# Designing an antibody Fv against an HxlR-type helix-turn-helix protein

The target was an HTH hxlR-type domain-containing protein from Actinomycetes.

Target sequence: MVGHAPARDQDDGPLADCPDSALVPPGHEPHCPVDITIATLGGRWTPLVLREFLRRGQATYSELSAALPALSDKVLSDRLAQLTSAGVIERHRTPGWPPRVRYLLTSQGRALEPVVRSMWEWGTARRDALS

Starting Fv: VH: EVQLVQSGAEVKKPGASVKVSCKASGYTVIHYEMYWVRQAPGQGLEWIGEIEYPTGIANFNEKFKSRATLTVDTSTSTAYLELSSLRSEDTAVYYCARMDDEFYWGQGTLVTVSS VL: DIQMTQSPSSLSASVGDRVTITCKASQNINNYLAWFQQKPGKAPKGLIRSASTLLSGVPSRFSGSGSGTDFTLTISSLQPEDFATYYCQQAYQEPLTFGQGTKVEIK

H: and L: mark the antibody's heavy and light chains, each numbered sequentially, and target residues have no prefix. All structures and binding outcomes were computational predictions, never measured.

## The site

The site included a helical face (Y61, S62, S65, D73, S77), strands bearing R91, R93, V101 and Y103, and a loop running from P95 through W97 to P99. Initially, CDR-H2 lay against the helices, and H:E33, H:E50, H:E52 and L:E94 formed salt bridges with the arginines. Both chains surrounded W97. Each design was compared with the baseline, the best sequence so far.

## Design 1: H:I57->V and L:Y32->G

H:I57 packed against A81, R91 and Y103, while L:Y32 covered P95, G96 and W97. Predicted affinity fell, and no reliable pose emerged. Both replacements removed nonpolar surface, so either could have loosened the fit.

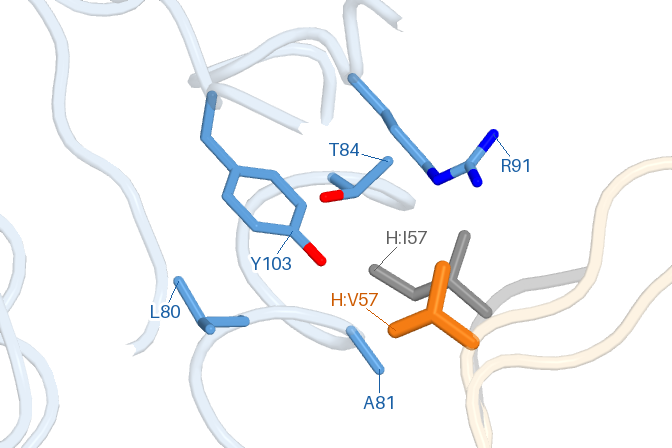
H:I57->V overlaid on the baseline pose near A81, R91 and Y103, with the old side chain gray, the new orange and target residues blue. Each close-up shows one of several predicted models, with close polar atoms joined by dashes; the discussion ignores those that don't recur across predictions.

## Design 2: L:Y32->E and L:L96->M

L:Y32 lay along P95 to W97, and L:L96 only grazed R93. The pair lowered predicted affinity and left the pose uncertain. Glutamate may have suited the nonpolar loop poorly, though its effect was not isolated.

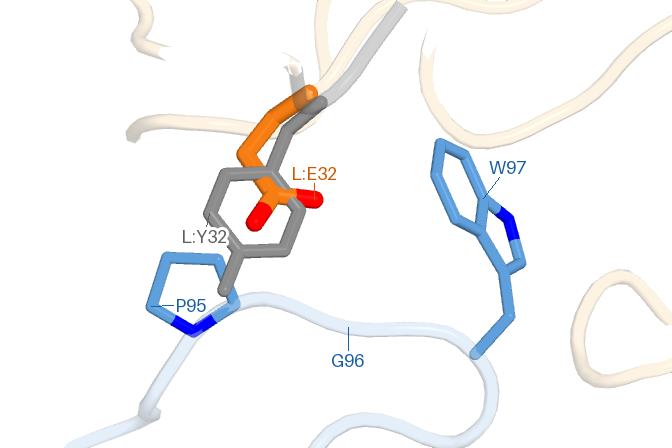
L:Y32->E overlaid on the baseline pose beside P95, G96 and W97.

## Design 3: H:I57->V, H:D100->Y and L:R49->G

H:I57 touched A81, R91 and Y103, H:D100 met P98, and L:R49 leaned on W97. Predicted affinity dropped. The model could not place the antibody reliably, but glycine plausibly removed support from W97.

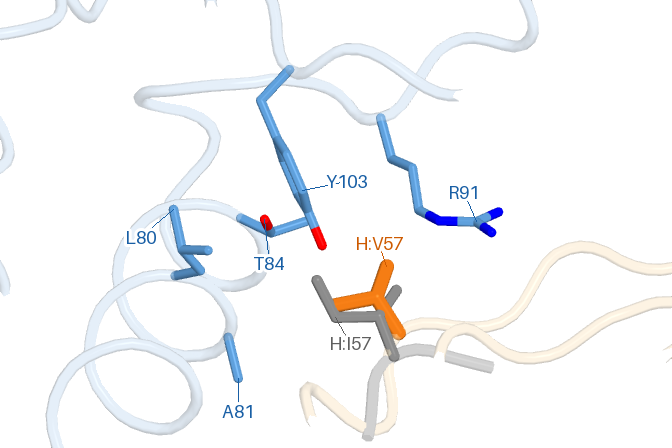
H:I57->V near A81, R91 and Y103.

## Design 4: H:F103->Y and L:L33->N

H:F103 packed against W97, which L:L33 scarcely reached. The result was a fall in predicted affinity, without a dependable pose. Both replacements added polarity in probably buried surroundings, where unpaired polar groups are costly.

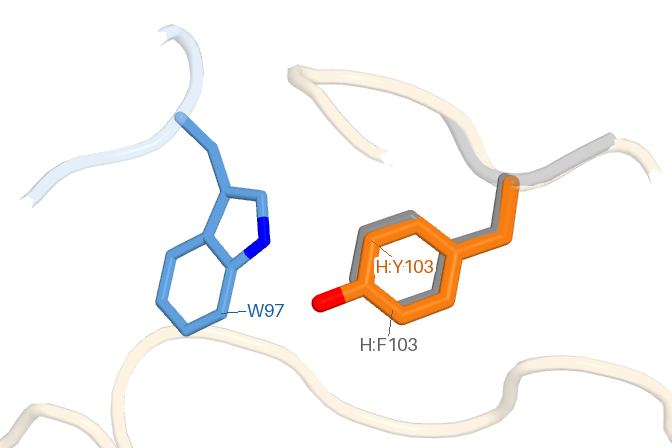
H:F103->Y overlaid on the baseline pose beside W97.

## Design 5: H:D101->E and L:Y32->M

H:D101 brushed W97, and L:Y32 rested on P95, G96 and W97. Predicted affinity rose, making this the baseline. Methionine kept all three loop contacts and the longer glutamate reached P98, although H:I57 lost Y103. The extra reach or methionine's flexibility may have improved the fit.

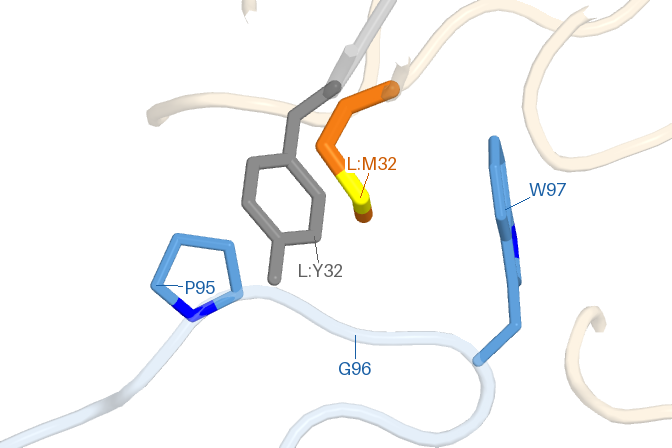
L:Y32->M against P95, G96 and W97.

## Design 6: H:I30->V and L:L33->T

H:I30 contacted Y61 and D73, while L:L33 was marginal to W97. Predicted affinity held about level, so the baseline stayed. Valine made no lasting contact, threonine remained peripheral, and L:L96 gained P95. The packing by H:I30 seemed dispensable or compensated.

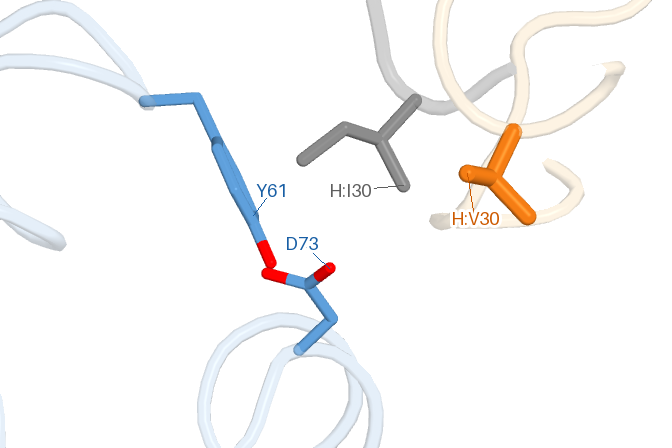
H:I30->V near Y61 and D73.

## Design 7: H:E101->Y and L:N31->I

H:E101 packed on P98, and L:N31 skimmed W97. Little changed in predicted affinity, and neither replacement was kept. Tyrosine still met P98, while isoleucine had no steady partner. That proline contact apparently did not require a charge.

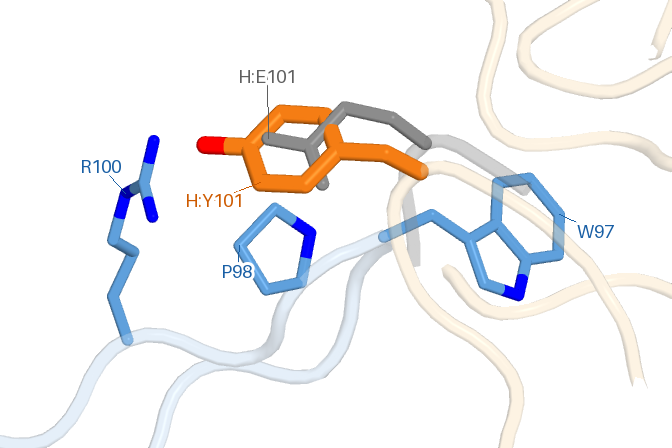
H:E101->Y near W97, P98 and R100.

## Design 8: H:I30->L, H:F103->Y and L:Y92->F

H:I30 touched Y61 and D73, H:F103 supported W97, and L:Y92 hardly met P95. Predicted affinity fell sharply, with no trustworthy pose to explain why. H:F103->Y had now appeared in two declines, always with other replacements.

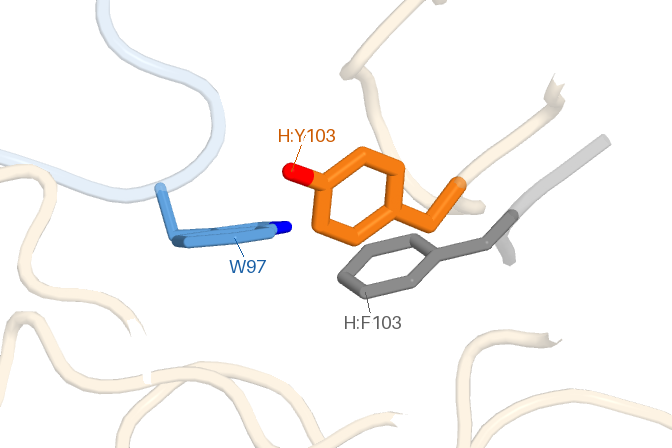
H:F103->Y beside W97.

## Design 9: H:E52->Y, H:I57->R and L:A34->P

H:E52 formed a salt bridge with R91, H:I57 packed against that arginine, and L:A34 touched W97. A large fall in predicted affinity followed, and the pose was unresolved. Removing an acid and adding a base near R91 probably hurt, and proline may have distorted the light-chain backbone.

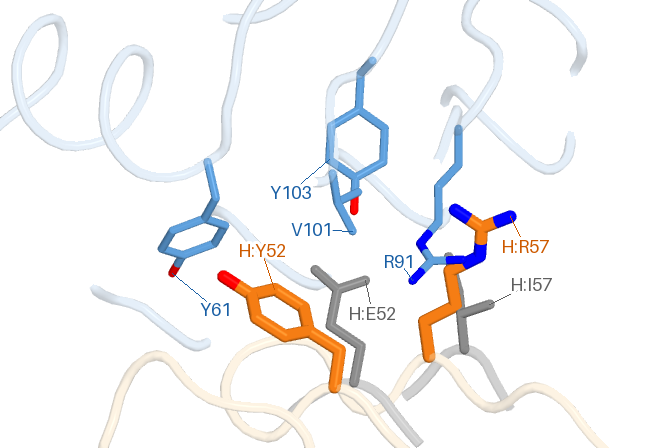
H:E52->Y and H:I57->R overlaid on the baseline pose near R91, V101 and Y103.

## Design 10: H:E33->L and H:D100->S

H:E33 formed salt bridges with R91 and R93, and H:D100 lay against P98. Predicted affinity rose substantially, and this became the baseline. Leucine packed on P99 and V101, serine retained P98, and contacts on the helical face shifted. With other glutamates available to the arginines, nonpolar packing may have been worth more than another buried charge. The two replacements were not tested separately.

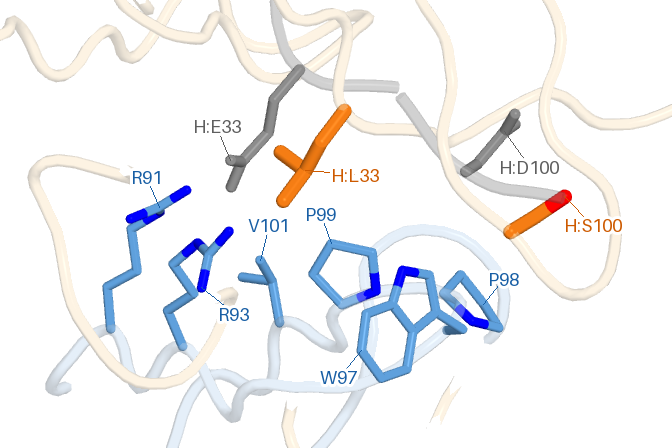
H:E33->L and H:D100->S among R91, R93, P98, P99 and V101.

## Design 11: H:F103->Y and L:R49->K

Both H:F103 and L:R49 packed against W97. Replacing them lowered predicted affinity. Lysine kept its contact, but tyrosine barely reached the tryptophan, and H:E52 lost V101. This repeated decline with tyrosine suggested that its hydroxyl fitted the pocket poorly.

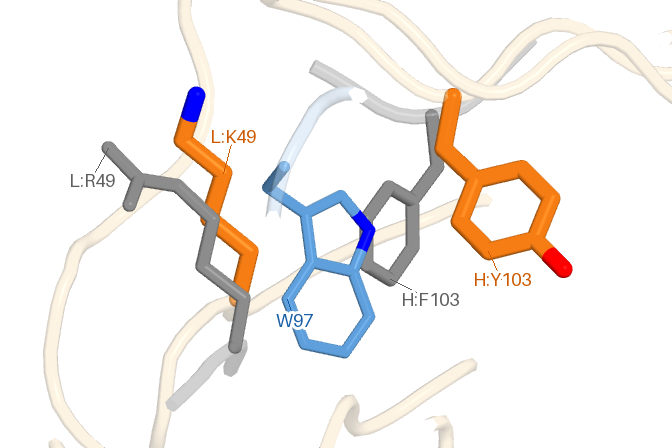
L:R49->K and H:F103->Y around W97.

## Design 12: H:Y35->S and L:S50->R

H:Y35 hydrogen-bonded to R93, and L:S50 lightly touched W97. Predicted affinity fell steeply. Serine made no stable contact, while arginine packed on W97. New hydrogen bonds elsewhere, to S77 and R91, came with lost packing on Y61 and D73. Removing the ring may have left a cavity, and the added positive charge may have been unwelcome.

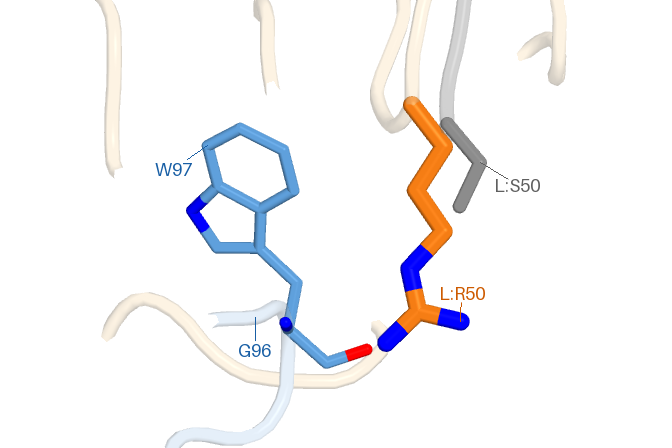
L:S50->R beside G96 and W97.

## Design 13: H:Y35->F, H:S100->H and L:S50->G

H:Y35 bonded to R93, H:S100 touched P98, and L:S50 grazed W97. Predicted affinity was essentially unchanged, and the baseline stood. Phenylalanine packed on P99, histidine kept P98, and glycine stayed marginal. At H:35, the ring therefore seemed more important than the hydroxyl.

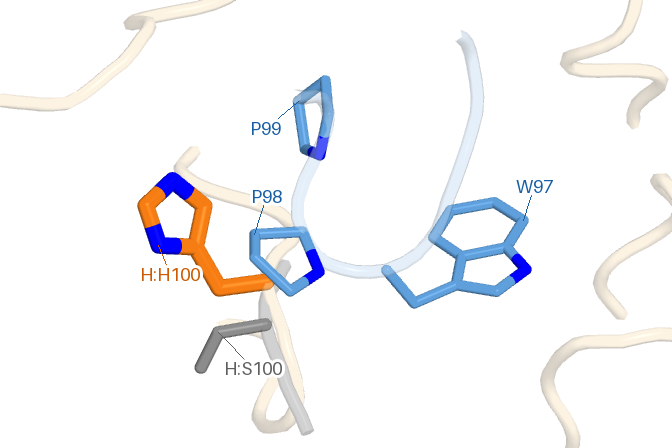
H:S100->H near W97, P98 and P99.

## Design 14: H:I30->N, H:M99->I and L:A91->G

H:I30 now rested on S62, while H:M99 and L:A91 packed against W97. Together these replacements raised predicted affinity and gave a new baseline. Asparagine hydrogen-bonded to S65, isoleucine touched both W97 and P98, and glycine formed a backbone-to-backbone hydrogen bond with G96.

W97 also gained packing from H:Y35 and L:F36 and a backbone hydrogen bond with L:M32. H:Y35 gave up R93, H:E52 lost V101, and H:S100 lost P98. Removing the alanine methyl may have let the loop settle deeper, although no replacement could be credited alone.

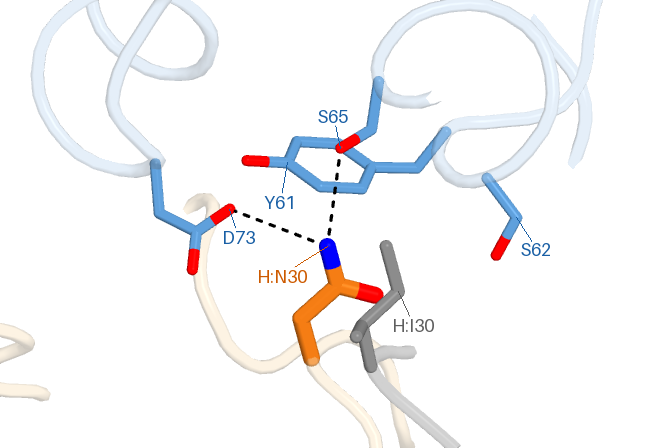
H:I30->N near Y61, S62, S65 and D73.

## Design 15: H:E52->D and L:M32->Y

H:E52 paired with R91 and hydrogen-bonded to Y103, while L:M32 packed on P95 and G96 and made a backbone hydrogen bond with W97. Predicted affinity went down. Tyrosine preserved the loop contacts, and aspartate kept the salt bridge but lost Y103. Its shorter reach was a plausible cause, despite added packing elsewhere on V101 and S77.

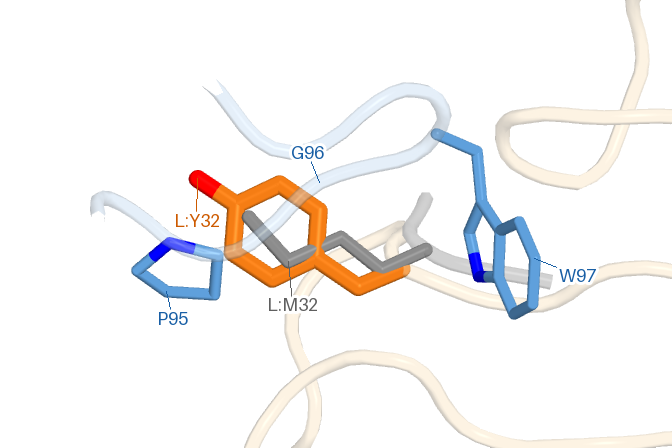
L:M32->Y against P95, G96 and W97.

## Design 16: H:Y35->E, L:L33->M and L:L96->K

H:Y35 packed on W97, while L:L33 and L:L96 lay at the fringes of W97 and R93, respectively. The fall in predicted affinity was large. Glutamate and methionine found no steady partners, and lysine put positive charge near R93. Contacts with V101 and W97 also disappeared elsewhere. Repulsion and loss of the aromatic ring probably both contributed.

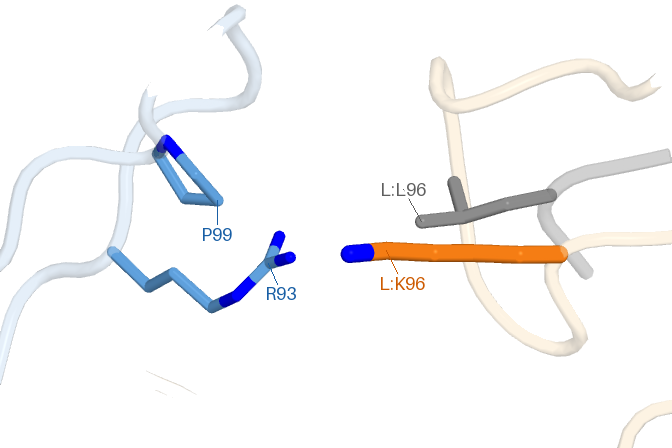
L:L96->K near R93 and P99.

## Design 17: H:T55->E and H:F103->L

H:T55 lay against Y61, and H:F103 against W97. Predicted affinity fell markedly. Both contacts survived, and glutamate hydrogen-bonded to Y103, but H:E52 lost its own bond there. Packing on V101 and R93 also diminished. The new acid may have competed with H:E52, or leucine may have underfilled the tryptophan pocket.

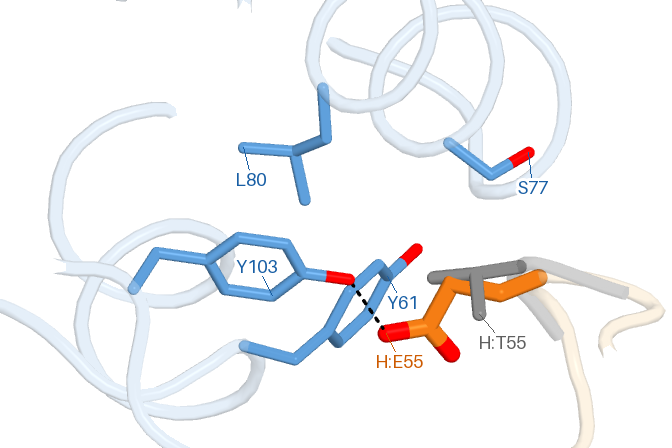
H:T55->E among Y61, S77, L80 and Y103.

## The final design

Design 14 was the best overall, with a confidently modelled interface and predicted affinity far above the start. It carried H:I30->N, H:E33->L, H:M99->I, H:D100->S, H:D101->E, L:Y32->M and L:A91->G.

Final Fv: VH: EVQLVQSGAEVKKPGASVKVSCKASGYTVNHYLMYWVRQAPGQGLEWIGEIEYPTGIANFNEKFKSRATLTVDTSTSTAYLELSSLRSEDTAVYYCARISEEFYWGQGTLVTVSS VL: DIQMTQSPSSLSASVGDRVTITCKASQNINNMLAWFQQKPGKAPKGLIRSASTLLSGVPSRFSGSGSGTDFTLTISSLQPEDFATYYCQQGYQEPLTFGQGTKVEIK

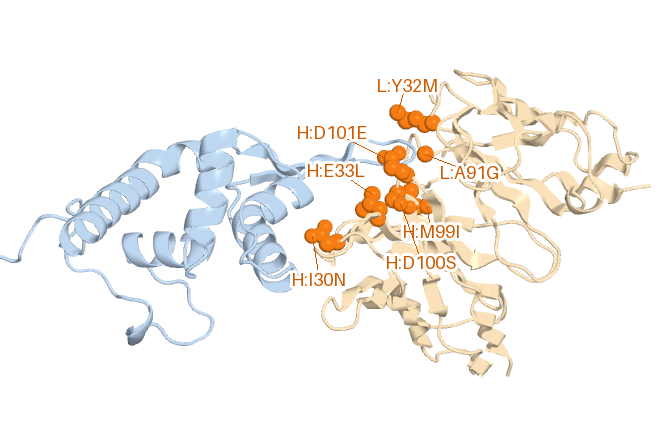
The final complex, with the target pale blue, the antibody pale orange and side chains differing from the start as orange spheres.

## What the target wanted

The predictions favored a snug, largely nonpolar pocket for W97, with an aromatic ring at H:35, phenylalanine at H:103 and isoleucine at H:99, lined also by L:A34, L:F36 and L:R49. Methionine at L:32 and glycine at L:91 accompanied backbone hydrogen bonds to the loop, and leucine at H:33 covered P99 and V101.

They also favored acids in particular places: H:E50 against R93, and H:E52 reaching both R91 and Y103. H:E101 paired with R100, though tyrosine had been tolerated there earlier. On the helical face, H:H31, H:P54 and H:T55 packed against Y61, and H:N30 bonded to S65.

The changes to avoid, all inferred from combined replacements, were positive charge near R91 or R93, loss of the H:35 ring, a shorter side chain at H:52 or H:57, and tyrosine or leucine at H:103.